User: The target is the tyrosine specific protein phosphatases domain-containing protein from Geobacter hydrogenophilus.

Target sequence: MAGKDNFHIVTNGEAYRSAQMNGDELRRAIDSYRIKSIINLRGKEEGKWYTEETKISAENHVKHYDLALSADREPTREEMRSLMEIFRSAPRPVLIHCQAGADRSGLVAALWKVIVNKESKGEAGKQLSIMFGHLPVGPAAAMDRFFEGWQPELTKEAIPNA

Starting nanobody, numbered sequentially along its chain: QVQLVESGGGLVQPGGSLRLSCAASRSLFDFLSVGWYRQAPGKERESVASHDFLGSTKYADSVKGRFTISRDNAKNTVYLQMNSLKPEDTAVYYCTTADFLTGEQSWGQGTQVTVSS

Here is the predicted structure of the unmutated complex.
């Protein structure tokens, strides 16, 4: 496990994941990894962490995206649509974070690896593991259920038989 | 449900060009991975070209440099520009989509391309 921020490489030079960082931690991460955008999975809030995160983002010319996801249920179709648009537009490298950096960040990191990096679901699914603090039990198992059932690839199975 | 309608096939001489079109019935085209497959007589269906919603494209080695997939999301239409056509390109060409949000896949009924002198 990376230190106290649950900070990990998703794809070196392209995507990173973490728990919620304080201001000093966030500034160091932006500088050290040349972060160009942040994907905030906690969503907008009126709170000190959010105000500080958006301020630091603006000061460092880091694009900031808010998408409130739940760790306790599968993402909705609308949440997936929003996430796909963020994947399309977010300048790299990206930092993906939630509260603990384990469940929601794990799902989104797995989706990044399949959609953006074109990796297999098997390899990408490792982002949802105890190595990052994710346990596939209780409500958080919704992340695992969604990822297992999600099939984004074209298949050659076709039935317009002559 | 997504309906796909191909057009633009026909008979063409070697070295010629054709542009295939595929009209989709839904306005959610932006989150579709789209592609073209072909099936020649006596052969298995093979992928020709694909285009995901992020703009990433793939081509079969046999068509690379000669074929170009594109899409017009405003018109819900996918295109396959086929240049420098060869007799080996003779096949039924199928448009296909996969919805990245649901994984649902759809196929057109196909359009015949015949390259013959």

Advisor: All structures and outcomes here are computed predictions, untested by experiment.

User: The first design changes the binder's Phe100 to Lys and Leu101 to Phe, in CDR3. Phe100 rests on target Pro152 and makes a backbone hydrogen bond to Trp150, while Leu101 lies against target Arg77, Met80 and Arg81. Would I regret ordering it?

Advisor: Probably; predicted binding gets worse, and the binder has no reliable placement. Lysine may bring unwelcome charge near the target's arginines, or phenylalanine may crowd them, but the two effects can't be separated.

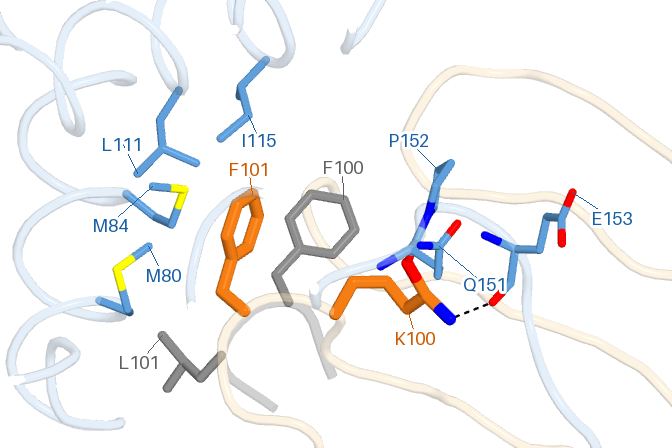
Phe100 to Lys and Leu101 to Phe near target Met80, Met84 and Pro152, with old side chains gray, new ones orange and target residues blue. Dashes in these pictures mark polar contacts in a single prediction; the text follows the consensus of the predictions, so the two can differ.

User: Binder Asp30 in CDR1 and Phe53 in CDR2 both make backbone hydrogen bonds to target Arg88, and Phe53 also covers Met84 and Ile115. True or false: Asp30 to Ile with Phe53 to Ser would favor binding.

Advisor: False; the pair is predicted to disfavor it, and yields no trustworthy complex. Losing an acid near an arginine-rich helix could matter, as could losing the ring's nonpolar bulk.

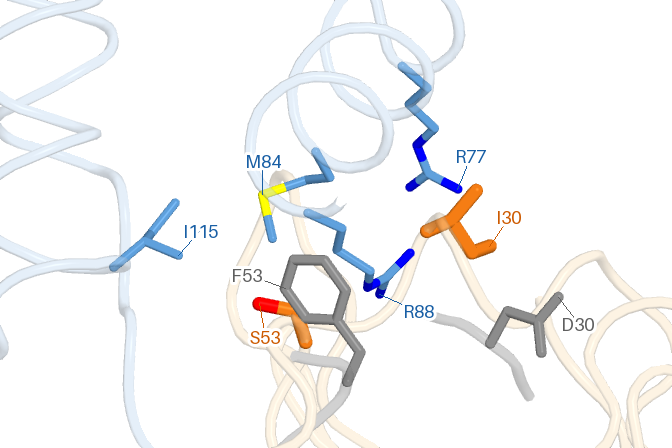
Asp30 to Ile and Phe53 to Ser beside target Met84, Arg88 and Ile115.

User: Gly103 in CDR3 only grazes target Gln151. Does Gly103 to Asp make a weaker or stronger partner?

Advisor: Weaker, by prediction, with no dependable pose. A negative charge may sit poorly by this target loop, which carries Glu153. The starting design remains the parent.

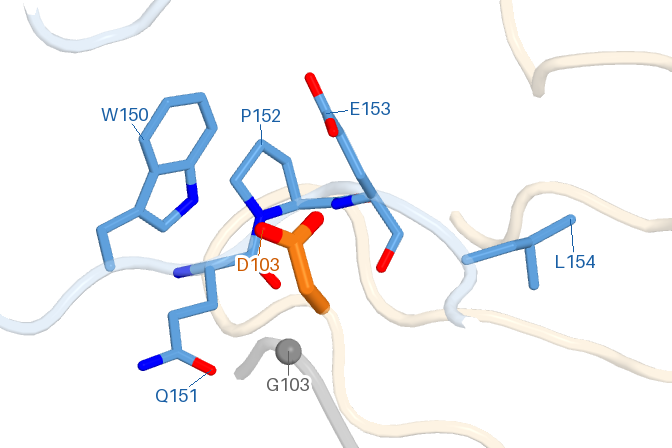
Gly103 to Asp, laid onto the parent's pose, near target Gln151 and Glu153.

User: Val34 in CDR1 just brushes target Leu154, and Ala98 in CDR3 packs against it. What do Val34 to Phe and Ala98 to Leu do together?

Advisor: They strengthen predicted binding, and this design becomes the parent. Leu98 spreads across target Gln151, Pro152, Glu153 and Leu154, and binder Tyr37 gains target Thr155. Phe34 still hardly touches Leu154. The leucine's wider coverage is a plausible cause, though this design doesn't isolate it.

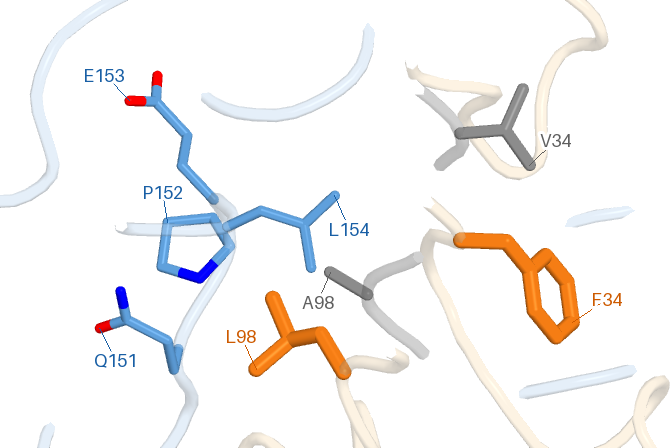
Val34 to Phe and Ala98 to Leu along target Gln151 to Leu154.

User: Binder Phe53 sits on target Met84 and Ile115. In what direction, if any, would Phe53 to Lys move binding?

Advisor: Predicted binding stays about level, so the parent is kept. Lys53 holds on to target Met84, probably through its hydrocarbon stem, while binder Leu32 takes over Ile115. The ring seems dispensable.

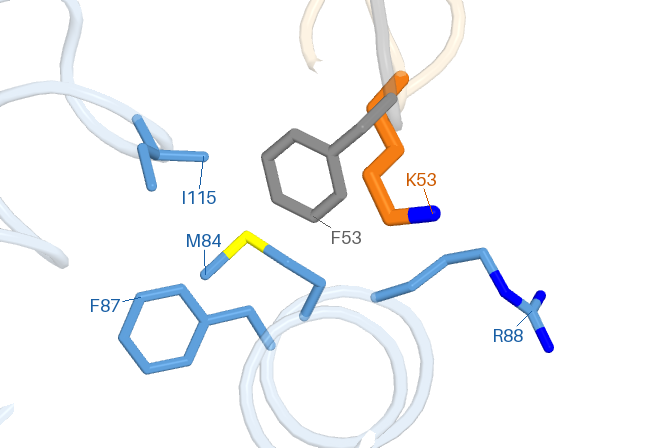
Phe53 to Lys near target Met84, Arg88 and Ile115.

User: Binder Leu98 spans target Gln151 through Leu154. Does Leu98 to Pro make a better or a worse binder?

Advisor: A worse one in the prediction, which finds no convincing way to dock it. Proline has less reach, lacks a backbone NH and restricts the chain, so it may distort CDR3 as well as give up packing.

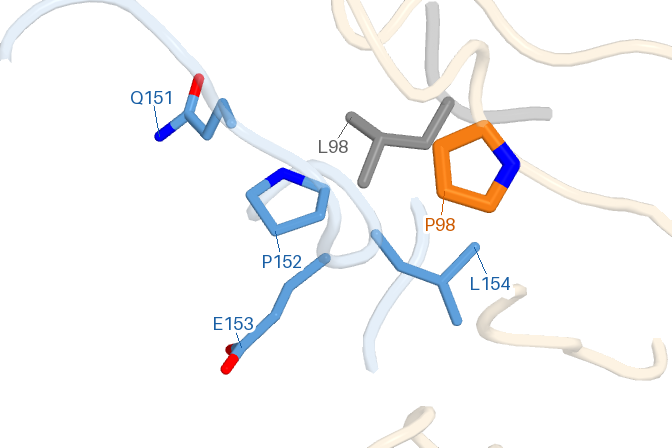
Leu98 to Pro beside target Gln151, Pro152, Glu153 and Leu154.

User: Gln105 in CDR3 leans on target Leu154 and hydrogen-bonds to the backbone of Thr155. Would I regret Gln105 to Phe?

Advisor: Not really; expected binding is about the same, and the parent stands. The pose shifts and Phe105 meets target Glu153. Binder Tyr37 and Glu44 let go of target Lys156, while binder Phe29, Leu32 and Phe100 gain target Arg88, Ile115 and Arg81, respectively. The gains and losses may cancel.

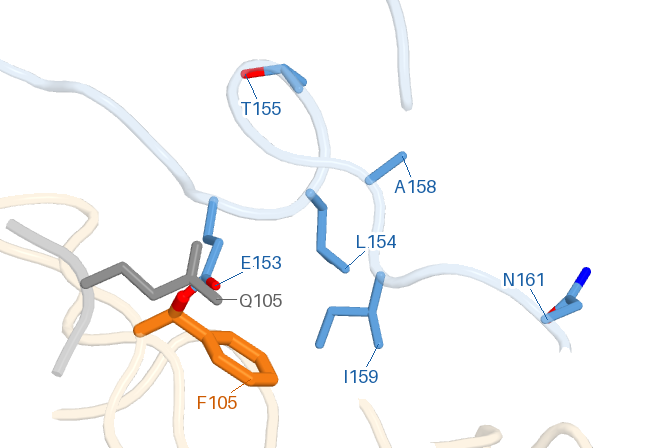
Gln105 to Phe near target Glu153, Leu154 and Thr155.

User: Thr96 in CDR3 makes only glancing contact with target Leu154. True or false: Thr96 to Met would favor binding.

Advisor: False; predicted binding declines. Met96 does pack against Leu154, but binder Tyr37 loses target Thr155 and Lys156. The longer side chain may push this stretch of the target away from the framework.

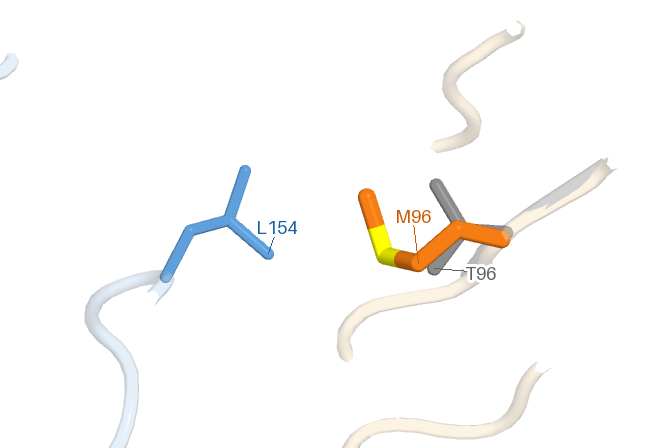
Thr96 to Met beside target Leu154, with the parent laid onto the new pose.

User: Binder Gly103 still barely reaches target Gln151. Is the Gly103 to Thr variant a weaker or stronger partner?

Advisor: Stronger, the prediction suggests, and it becomes the parent. Thr103 nestles against target Trp150 and Gln151, and binder Phe29 gains a backbone hydrogen bond to target Arg88. A compact, neutral, branched side chain seems to fill this space better than glycine or aspartate.

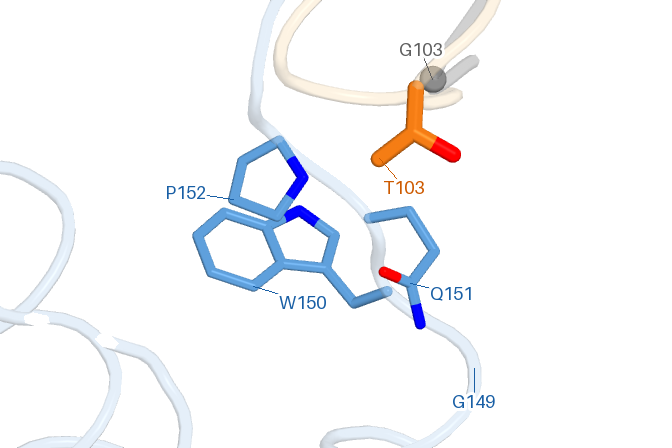
Gly103 to Thr near target Trp150 and Gln151, with the previous parent laid onto the new pose.

User: Asp99 in CDR3 has no consistent target contact in this parent. What does Asp99 to Glu do?

Advisor: It weakens predicted binding sharply, leaving no reliable pose. The parent's contacts don't explain that. Asp99 pairs with target Arg77 in the starting design, and its short side chain may also help shape CDR3, so keeping the charge is apparently not enough.

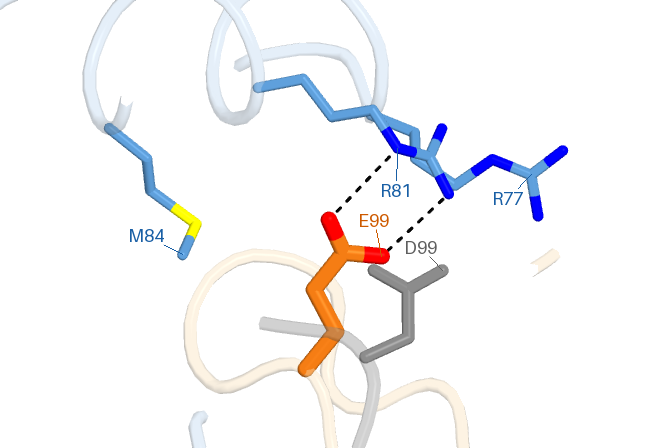
Asp99 to Glu near target Arg77, Arg81 and Met84.

User: Phe29 in CDR1 hydrogen-bonds to target Arg88 through the backbone. Which way, if any, would Phe29 to Ser move binding?

Advisor: Upward, by a large predicted margin, making this the parent. Ser29 has no lasting target contact itself. Instead, binder Leu32 settles onto target Met84, Ile115 and Trp150, while binder Phe31 leaves Met84 and Glu85, and binder Leu54 leaves Ile115. Removing the ring probably lets CDR1 rearrange and seat Leu32 in this nonpolar patch.

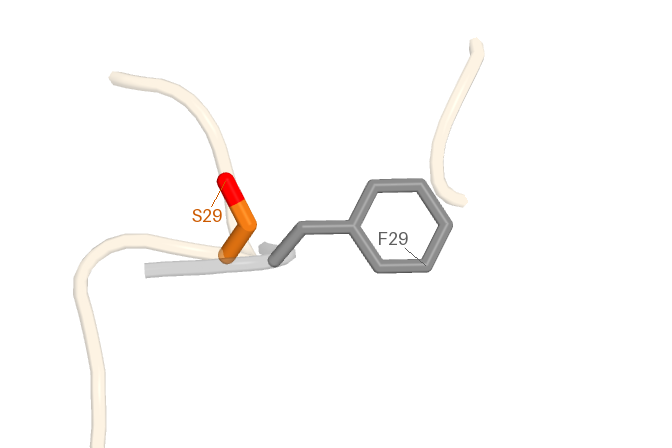
Phe29 to Ser, with the previous parent laid onto the new pose and no target residue near enough to draw.

User: Binder Phe34 only skims target Leu154. Is the binder better or worse with Phe34 to Ser?

Advisor: Neither; predicted binding is comparable, and the parent stays. Ser34 skims Leu154 too. That suggests the ring adds little, and that Leu98 supplied the earlier joint gain.

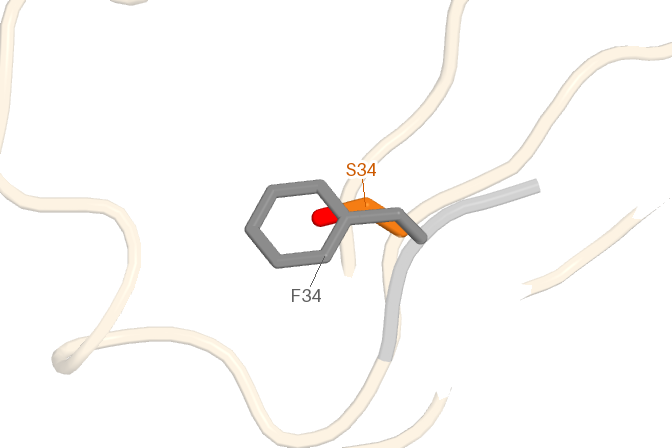
Phe34 to Ser, with no target residue close enough to show.

User: Binder Thr103 now packs against target Trp150 and Gln151 and hydrogen-bonds to the Gln151 backbone. Is Thr103 to Asn an order I'd regret?

Advisor: Probably; binding is predicted to get worse. Asn103 keeps those contacts and adds a hydrogen bond to the backbone of target Gly149, yet binder Phe100 loses target Arg77. The contacts don't clearly account for the decline, though threonine's branched shape may hold CDR3 in a better position.

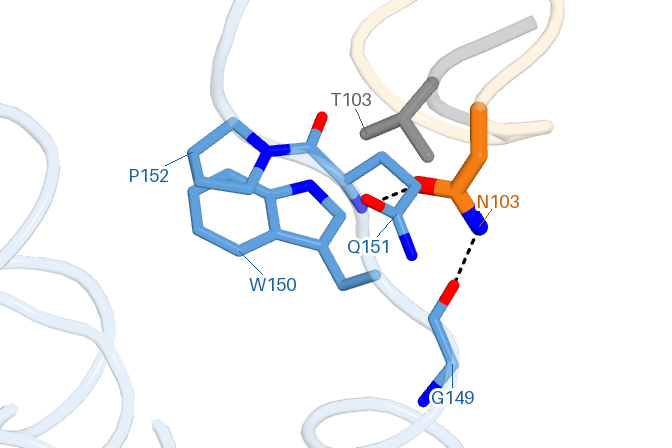
Thr103 to Asn beside target Gly149, Trp150 and Gln151.

User: Binder Phe34 and Thr97, the latter in CDR3, both lie at the fringe of target Leu154. True or false: Phe34 to Pro with Thr97 to Arg would favor binding.

Advisor: False; predicted binding falls steeply. Pro34 has no stable contact, and Arg97 stays at the fringe. Binder Leu32 loses target Met84 as binder Phe31 returns to it, and binder Asp30 loses its salt bridge to target Arg81. This looks like an undoing of the CDR1 rearrangement. Proline's rigidity is a suspect, but arginine could contribute.

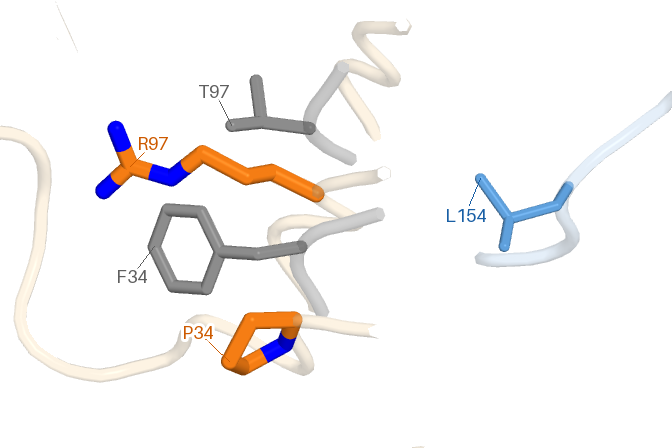
Phe34 to Pro and Thr97 to Arg near target Leu154.

User: Binder Phe53 now lies against target Met84 and Arg88. Does Phe53 to Leu give a weaker or stronger partner?

Advisor: Apparently neither, in the prediction, so the parent is retained. Leu53 keeps Met84 but not Arg88, and binder Leu32 slips off Met84. As with lysine, a side chain that reaches Met84 seems sufficient.

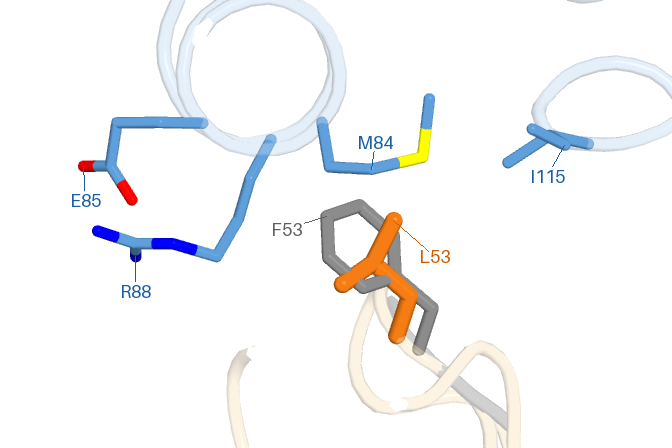
Phe53 to Leu near target Met84, Arg88 and Ile115.

User: Binder Phe100 now contacts target Arg77, Met80, Arg81 and Met84, and keeps its backbone hydrogen bond to Trp150. What does Phe100 to Trp do?

Advisor: It weakens predicted binding. Trp100 makes the same contacts, but binder Leu32 loses Met84 while binder Leu54 regains target Ile115. The bigger ring may fit the helix less snugly. The Leu32 loss alone is an unlikely explanation, since Phe53 to Leu tolerates it.

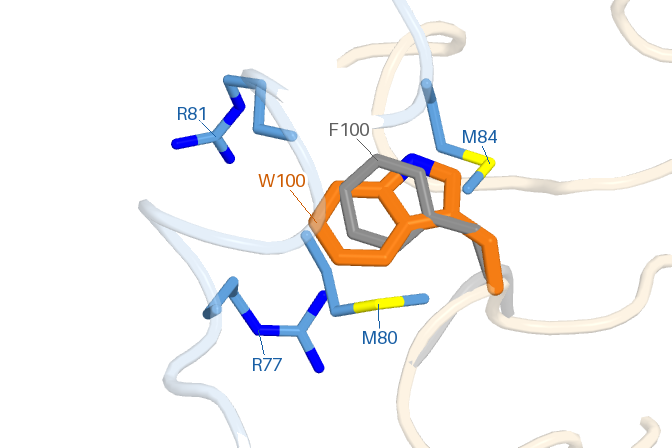
Phe100 to Trp against target Arg77, Met80, Arg81 and Met84.

User: Binder Phe34 and Thr97 still scarcely touch target Leu154. Where would Phe34 to Val with Thr97 to Gly move binding?

Advisor: Predicted binding stays put, as does the parent. Val34 remains marginal, Gly97 makes no persistent contact, and binder Asp30 gains a salt bridge to target Arg77. Neither original side chain seems essential.

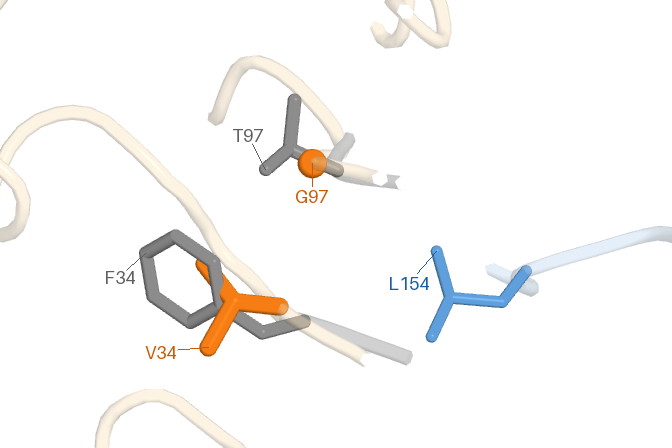
Phe34 to Val and Thr97 to Gly near target Leu154.

User: Arg26 in CDR1 sits close to target Arg77, another positive charge. Does Arg26 to Gly make a better or worse binder?

Advisor: Neither; it is predicted to be comparable. Gly26 is clear of the target, binder Asp30 pairs with target Arg77, and binder Arg45 and Trp107 reach target Ile159. The repulsion probably costs little, perhaps because water screens it.

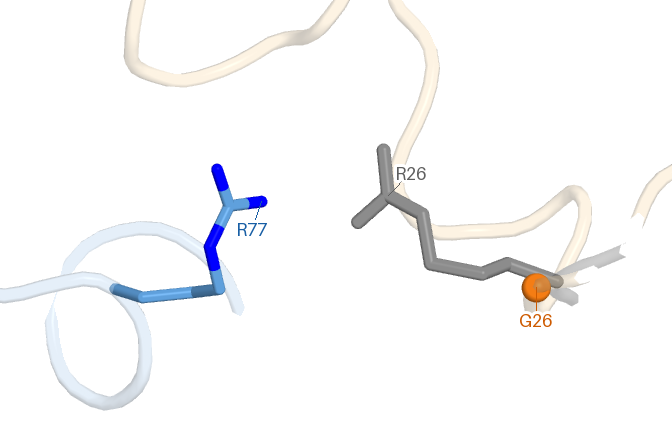
Arg26 to Gly near target Arg77.

User: Which design is best overall?

Advisor: The parent carrying Phe29 to Ser, Val34 to Phe, Ala98 to Leu and Gly103 to Thr. It is predicted to bind far better than the starting design, with a confidently modelled interface.

Its sequence is: QVQLVESGGGLVQPGGSLRLSCAASRSLSDFLSFGWYRQAPGKERESVASHDFLGSTKYADSVKGRFTISRDNAKNTVYLQMNSLKPEDTAVYYCTTLDFLTTEQSWGQGTQVTVSS

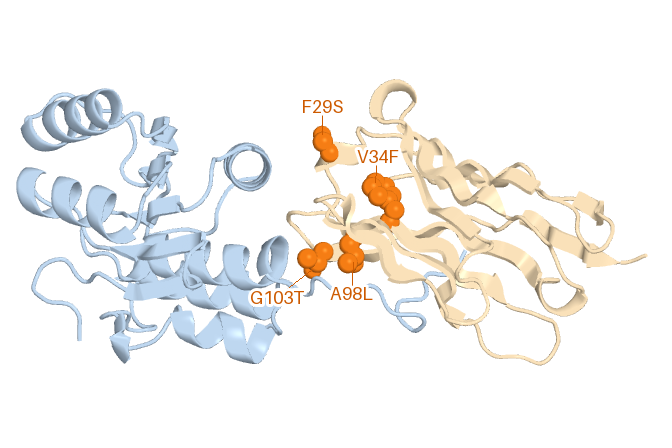
The final complex, with the target pale blue, the binder pale orange and side chains that differ from the start as orange spheres.

User: What does this target want from a binder?

Advisor: The predictions favor nonpolar side chains on the target's helical surface. Binder Phe100 and Leu101 cover the region around target Arg77 and Met80, and binder Leu32 sits on target Met84, Ile115 and Trp150, apparently helped by a small residue at binder position 29.

Along the target's loop from Trp150 to Pro160, they favor leucine at binder position 98 and threonine at 103, with framework Tyr37 and Trp107 adding packing. Binder acids complement the target's positive charges: Asp30 with Arg81, Glu44 with Lys156, Asp52 with Lys118 and Asp99 with Arg77. Of these, only Asp99 is changed alone, and even glutamate is a poor predicted substitute.

Binder positions 26, 34, 53 and 105 accept some variety. The predictions argue against Met96, Pro98, Trp100, and Asp or Asn at 103, and against the pairs Lys100 with Phe101, Ile30 with Ser53, and Pro34 with Arg97. Added bulk or an extra hydrogen bond is no guarantee of better predicted binding; how the binder's loops sit seems to matter as much.